Shaping a nanobody to a LysR family regulator

A lysine near the start of the target chain met all three binding loops of the starting nanobody. The target was a LysR family transcriptional regulator from Actinobacillus, possibly just one domain of it. All structures and binding effects described here were computed, and none was tested by experiment.

Target sequence: METVKALLILGKVLDAGNMSQVARELGISSSAVSQHIRQLEKHYGIRVLNRTTRKISPTEAGQILWQGAKEIEHALVSNISTKSDRSSNRF

Starting nanobody: QVQLQESGGGLVQPGGSLRLSCAASGDVFFLVNMGWYRQSPGKQRELVATINDLGRTEHVYSVKGRFTISRENAKNAWYLQMNSLKPEDTGVYYCHARDVSGRESWGQGTQVTVSS

Predicted complex (target, then binder):
Amino acid sequence: METVKALLILGKVLDAGNMSQVARELGISSSAVSQHIRQLEKHYGIRVLNRTTRKISPTEAGQILWQGAKEIEHALVSNISTKSDRSSNRF
Amino acid sequence: QVQLQESGGGLVQPGGSLRLSCAASGDVFFLVNMGWYRQSPGKQRELVATINDLGRTEHVYSVKGRFTISRENAKNAWYLQMNSLKPEDTGVYYCHARDVSGRESWGQGTQVTVSS
Repeated sequence: METVKALLILGKVLDAGNMSQVARELGISSSAVSQHIRQLEKHYGIRVLNRTTRKISPTEAGQILWQGAKEIEHALVSNISTKSDRSSNRF
Repeated sequence: QVQLQESGGGLVQPGGSLRLSCAASGDVFFLVNMGWYRQSPGKQRELVATINDLGRTEHVYSVKGRFTISRENAKNAWYLQMNSLKPEDTGVYYCHARDVSGRESWGQGTQVTVSS
């Protein structure tokens, strides 16, 4: 379950191309965003971001996980968004 | 979506202590930032303390050393231990959470009054 959250955070980072932007959106520090990604890498024994560029770019494994994150996010965010849209009906 | 419910507010004398509790229900697994805000009459709601899903805490300067945020993952709850309370701490305290999509949730607030 924590791996799924880290995967979703990776997907947001790759979509935005910017860790600081994701950190602001989530209300956590950039180091916390990076820590989630490092924990994902440790869990699978892989690297997901290229270490040698100034821009955020995925490794080959990172691209696979990015696609998986989009699929999971679509399924979960659609369900979460449906529930959240109905929260406007409280009161 | 996440529902938040505060408890533990009340009237206390200066120098006293209170412990606020926030219970979360709903899609709680995806929370990444949890915290407490407060609002005095006529002022904007202000941050008091946060704890993220990795366990790191932040406290605003005016409460450092007096207030401590903590989290109990098994109960989907976080707490604000408030010690050495001052009249300036009087206000409505709101628990707050943000999920991995950036969506915010707020409790309805609990009154804390510090007066002699």

Residues are numbered sequentially along each chain, without an antibody numbering scheme. The lysine was target K5. Each variant was made from the running best and compared with it.

The first variant combined F29A in CDR1 with R98I in CDR3. F29 had rested against target M1, E2 and K5, and R98 against target L26. The predicted change in binding was an increase, and both edits were kept. A29 retained the M1 contact and a backbone hydrogen bond to K5, while I98 still met L26. The ring was apparently dispensable, and isoleucine may suit a leucine neighbor better than charged arginine does, but neither edit was tested alone.

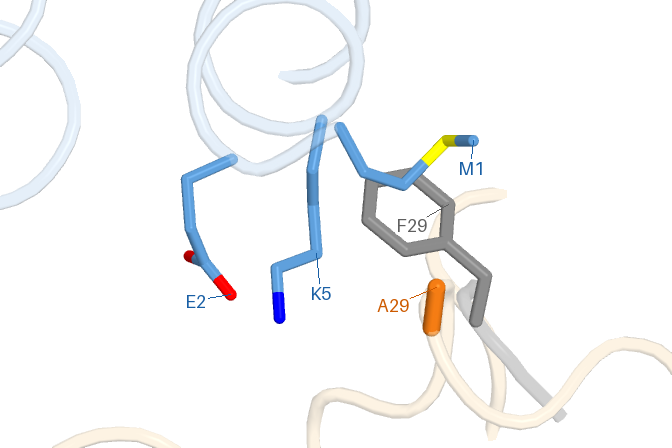
F29A beside target M1, E2 and K5, with the old side chain gray, the new one orange and target residues blue. Here and below, any dashes link polar atoms that lie close in one sampled model; a bond that most other predictions lack is treated as absent in the text.

Next came F30L, L54F and V100W, one in each loop. F30 had touched target M1, V4 and L8; L54, target A32, Q35 and H36; and V100, target K5, L8 and I9. Against the running best, this variant was predicted to bind tighter, and all three edits were carried forward. L30 lay against K5, F54 added target Q39, and W100 spanned target L8, K12, E73 and L76. The backbone of binder S101 also hydrogen-bonded to K12. The larger rings plausibly covered more helical surface, though the credit belongs to the set.

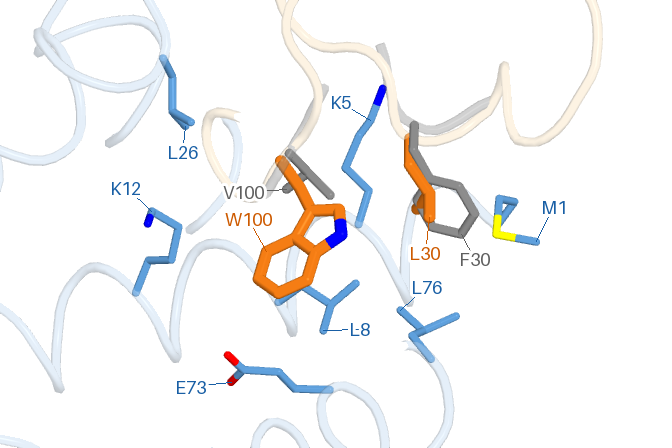
V100W and F30L among target M1, K5, L8, K12, E73 and L76.

I98S replaced the isoleucine lying against target L26. In the model, it probably left the binder holding the target less tightly, so I98 stayed. Serine hydrogen-bonded to the L26 backbone and some contacts appeared elsewhere, but the bond from binder S101 to target K12 vanished. A small polar group seemed a poor exchange for nonpolar packing.

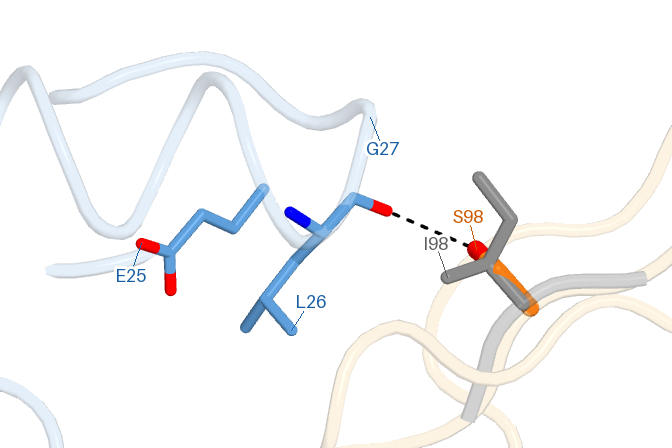
I98S near target E25, L26 and G27.

L31Y, V32I and R103Y were tried together. The L31 backbone had bonded to target K5, V32 had touched target K5 and L26, and R103 had no lasting contact. Predicted binding fell sharply, and no reliable pose emerged. Extra bulk in CDR1 may have crowded K5, but the effects could not be separated.

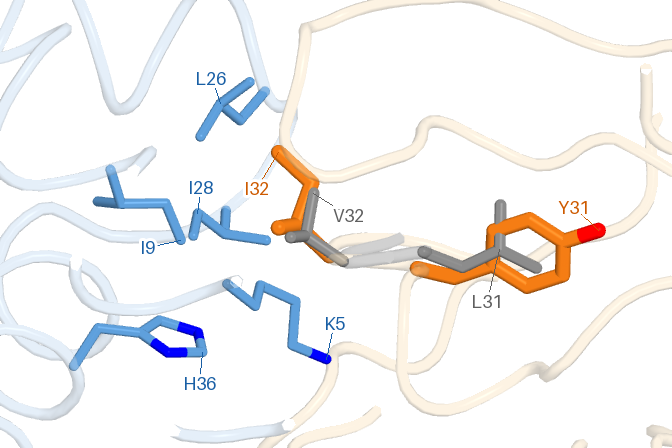
V32I and L31Y laid onto the earlier pose, near target K5, I9 and L26.

W100Q changed the tryptophan spanning target L8, K12, E73 and L76. The variant was expected to bind much more weakly than the running best. It could not be placed with confidence, perhaps because glutamine lacks a broad face for covering leucines and the hydrocarbon stem of a lysine.

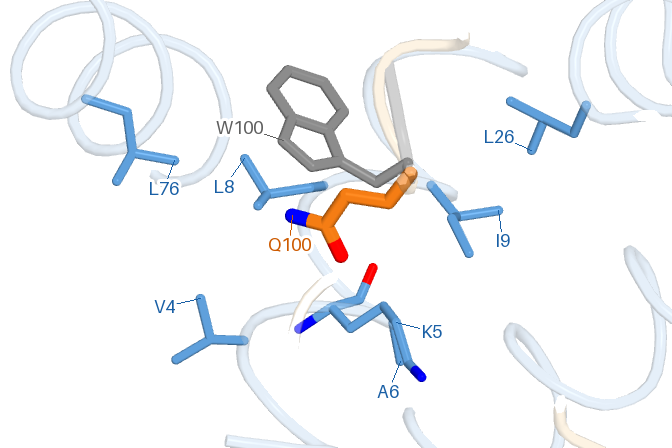
W100Q laid onto the earlier pose, near target K5, L8, I9 and L76.

L30I and L31F altered two CDR1 neighbors, one touching target K5 and the other bonding to it through the backbone. The pair probably left modeled binding far looser, with no dependable pose. Branching near the backbone at 30, or a ring at 31, could have disturbed the loop.

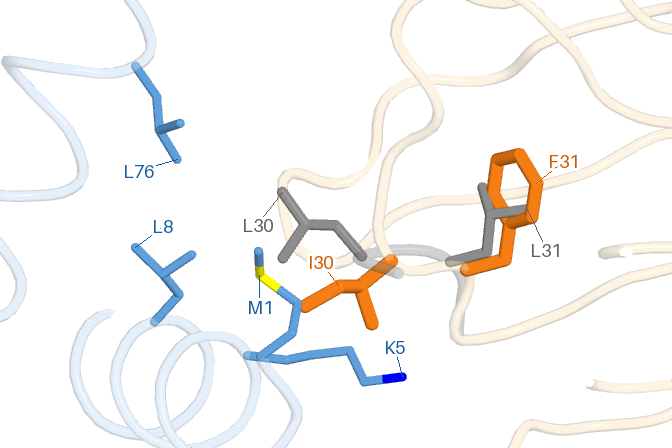
L30I and L31F laid onto the earlier pose, near target M1, K5, L8 and L76.

In CDR2, N52T accompanied F54Y. N52 had grazed target I28 and A32, while F54 lay along target A32, Q35, H36 and Q39. The computed effect was a decrease in binding. T52 settled against I28, and Y54 hydrogen-bonded to Q39 but left A32. The new bond may not have repaid the lost packing, although threonine could also have been responsible.

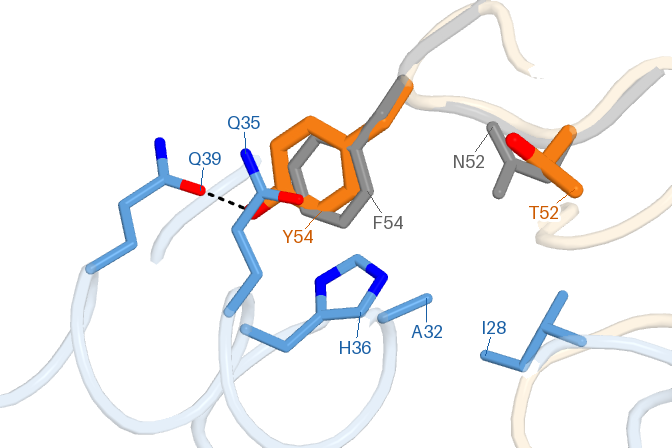
F54Y and N52T beside target I28, A32, Q35, H36 and Q39.

V32Y and W100S replaced the valine touching target K5 and L26 and the tryptophan over target L8, K12, E73 and L76. Relative to the running best, predicted binding was much weaker, and the pose was uncertain. Tyrosine may have been too large for its space, and serine too small to cover the tryptophan's patch.

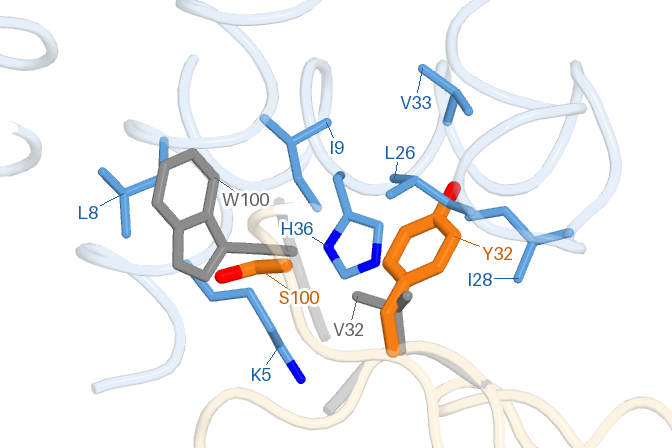
W100S and V32Y laid onto the earlier pose, near target K5, L8, I9 and L26.

L30Q exchanged the leucine against target K5 for a polar residue of similar size. By prediction, this probably left the binder far less firmly attached. No trustworthy pose was found, suggesting that this position needed a nonpolar surface.

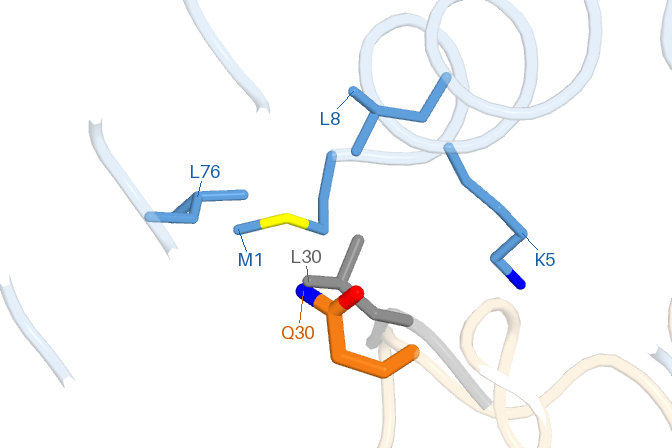
L30Q near target M1, K5, L8 and L76.

D53N removed a negative charge from CDR2. D53 had formed a salt bridge with target K5 and a hydrogen bond with target H36, while sitting close to the like-charged target E2. The predicted change was a large decrease in binding, with no settled pose. Because asparagine keeps nearly the same shape, the attraction to K5 likely outweighed any repulsion from E2.

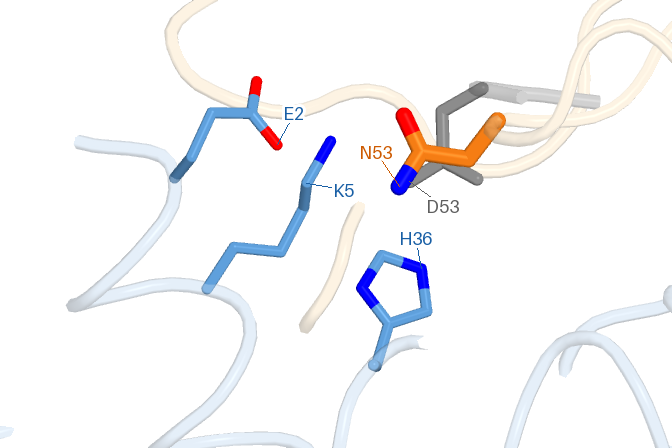
D53N laid onto the earlier pose, beside target E2, K5 and H36.

F54W enlarged the ring lying along target A32, Q35, H36 and Q39. This variant was modeled as binding much more weakly than the running best. It had no reliable placement, possibly because the double ring did not fit against that helix.

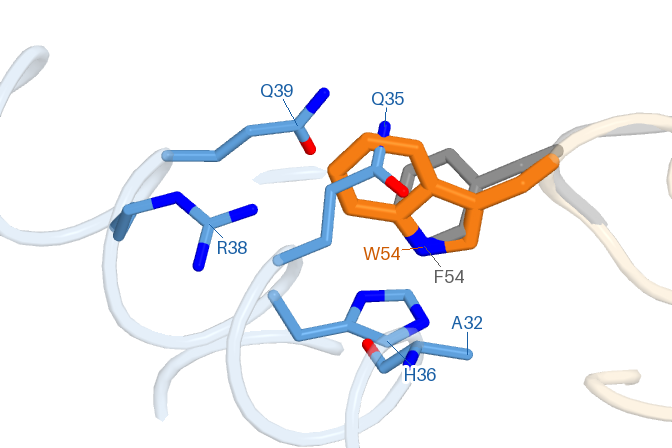
F54W laid onto the earlier pose, beside target A32, Q35, H36 and Q39.

F54K put a charge at the same position and came with D99G, at a CDR3 residue that only brushed target L26. Together they probably left predicted binding far weaker. K54 made a salt bridge with target E2 and a hydrogen bond with target Q39, but lost target A32; G99 still brushed L26. The polar gains may not have replaced the ring, or glycine may have loosened CDR3.

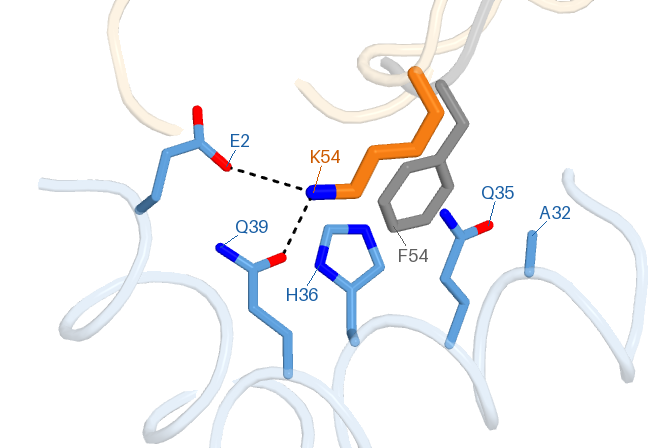
F54K among target E2, A32, Q35, H36 and Q39.

Another variant carried L30D, R56K and G102I. L30 had touched target K5, R56 had grazed target S31, and G102 had grazed target E25 and L26. Computed binding dropped steeply, and no credible pose remained. A polar residue at 30 echoed the L30Q result, though the other edits may have contributed.

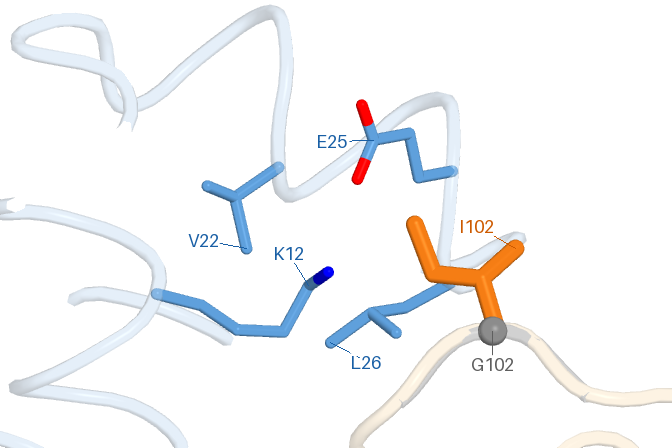
G102I laid onto the earlier pose, near target K12, V22, E25 and L26.

N33S shortened a CDR1 residue that lay against target G27 and hydrogen-bonded to its backbone. Compared with the running best, the variant was predicted to bind much less tightly. Serine only skimmed target G27 and I28, the pose shifted, and binder L30 and S101 lost their contacts with target K5 and K12. Asparagine's reach to this loop apparently helped align the whole interface.

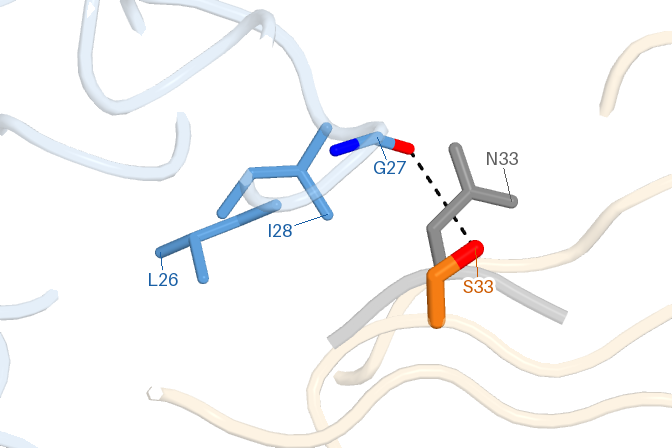
N33S beside target L26, G27 and I28.

N52D added a negative charge to the CDR2 residue grazing target I28 and A32. It probably left the binder holding the target more tightly in the model, and it was kept. D52 itself still made little contact. Elsewhere, binder L30 gained target L8, binder N33 bonded to the target L26 backbone, and binder D53 packed against target H36, while the bond from binder S101 to target K12 disappeared. The benefit may have been indirect, but the contacts did not explain it: the same residues had also gained contacts with I98S.

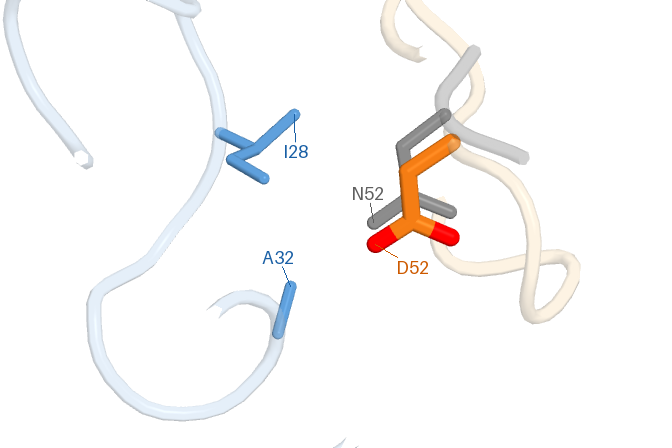
N52D near target I28 and A32.

W100H substituted a smaller ring for the tryptophan, which now touched target L8, K12 and E73. The predicted result was a large loss of binding, without a dependable pose. Like glutamine, histidine was probably too small and polar for this patch.

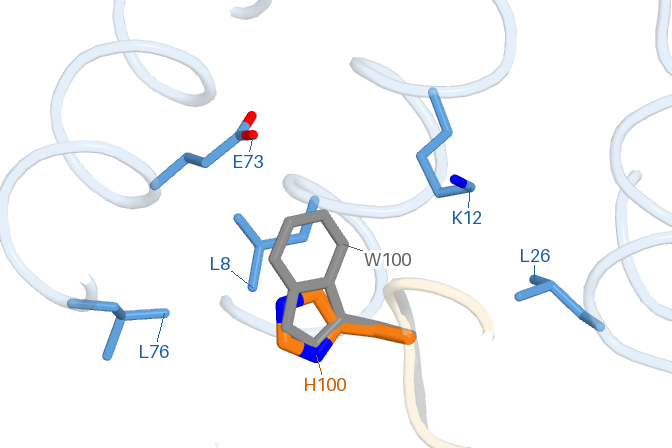
W100H laid onto the earlier pose, near target L8, K12, E73 and L76.

R56S shortened a CDR2 arginine that now rested on target A32 and hydrogen-bonded to target Q35. The variant and the running best were expected to bind about equally, and R56 was retained. Serine made no lasting contact, so the arginine's interactions apparently added little.

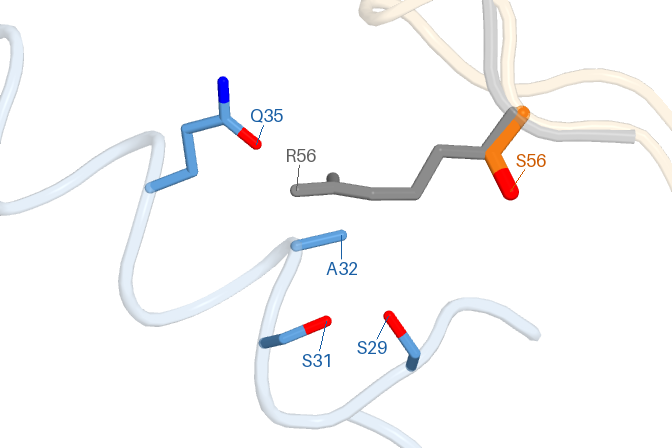
R56S near target S29, S31, A32 and Q35.

D52S was paired with F54Y. D52 had skimmed target I28 and A32, and F54 had covered target A32, Q35, H36 and Q39. These edits probably left modeled binding much weaker, with no secure pose. Both variants containing Y54 fared worse, but both also changed position 52, so tyrosine could not be singled out.

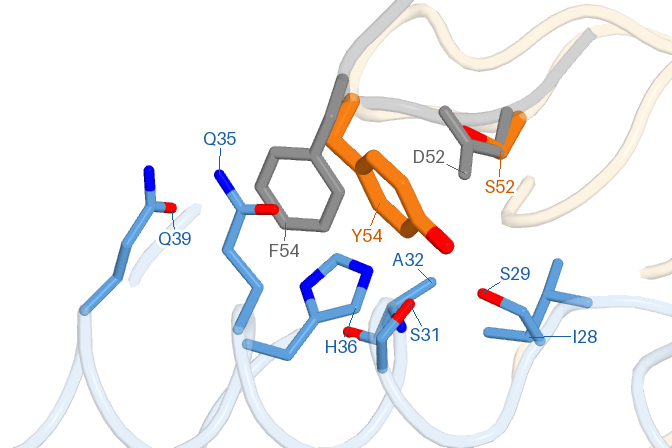
F54Y and D52S laid onto the earlier pose, near target I28, A32, Q35, H36 and Q39.

The best design overall carried F29A, F30L, N52D, L54F, R98I and V100W. It had a confidently modeled interface and was predicted to bind far better than the starting nanobody.

Final nanobody: QVQLQESGGGLVQPGGSLRLSCAASGDVALLVNMGWYRQSPGKQRELVATIDDFGRTEHVYSVKGRFTISRENAKNAWYLQMNSLKPEDTGVYYCHAIDWSGRESWGQGTQVTVSS

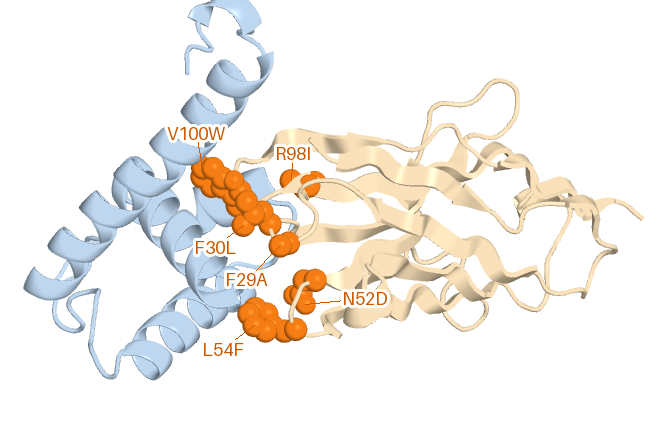
The final complex, with the target pale blue, the binder pale orange and side chains changed from the start shown as orange spheres.

For this target, the predictions favored surrounding its K5 with backbone hydrogen bonds from binder positions 29 and 31, nonpolar packing from L30 and V32, and a salt bridge from D53. Around that center, they favored tryptophan at binder 100 over target L8, K12 and E73, phenylalanine at 54 along the target helix bearing H36, isoleucine at 98 against target L26, and asparagine at 33 to reach the backbone of target L26 and G27. Aspartate was preferred at binder 52, alanine sufficed at 29, and 56 tolerated serine.

The predictions argued against polar residues at binder 30, smaller polar ones at 33, 98 or 100, a neutral amide at 53, and tryptophan at 54. Added bulk at 31 and 32 was also suspect, though it was tried only alongside other edits. A new hydrogen bond or salt bridge was no guarantee of better predicted binding when it came at the expense of nonpolar packing.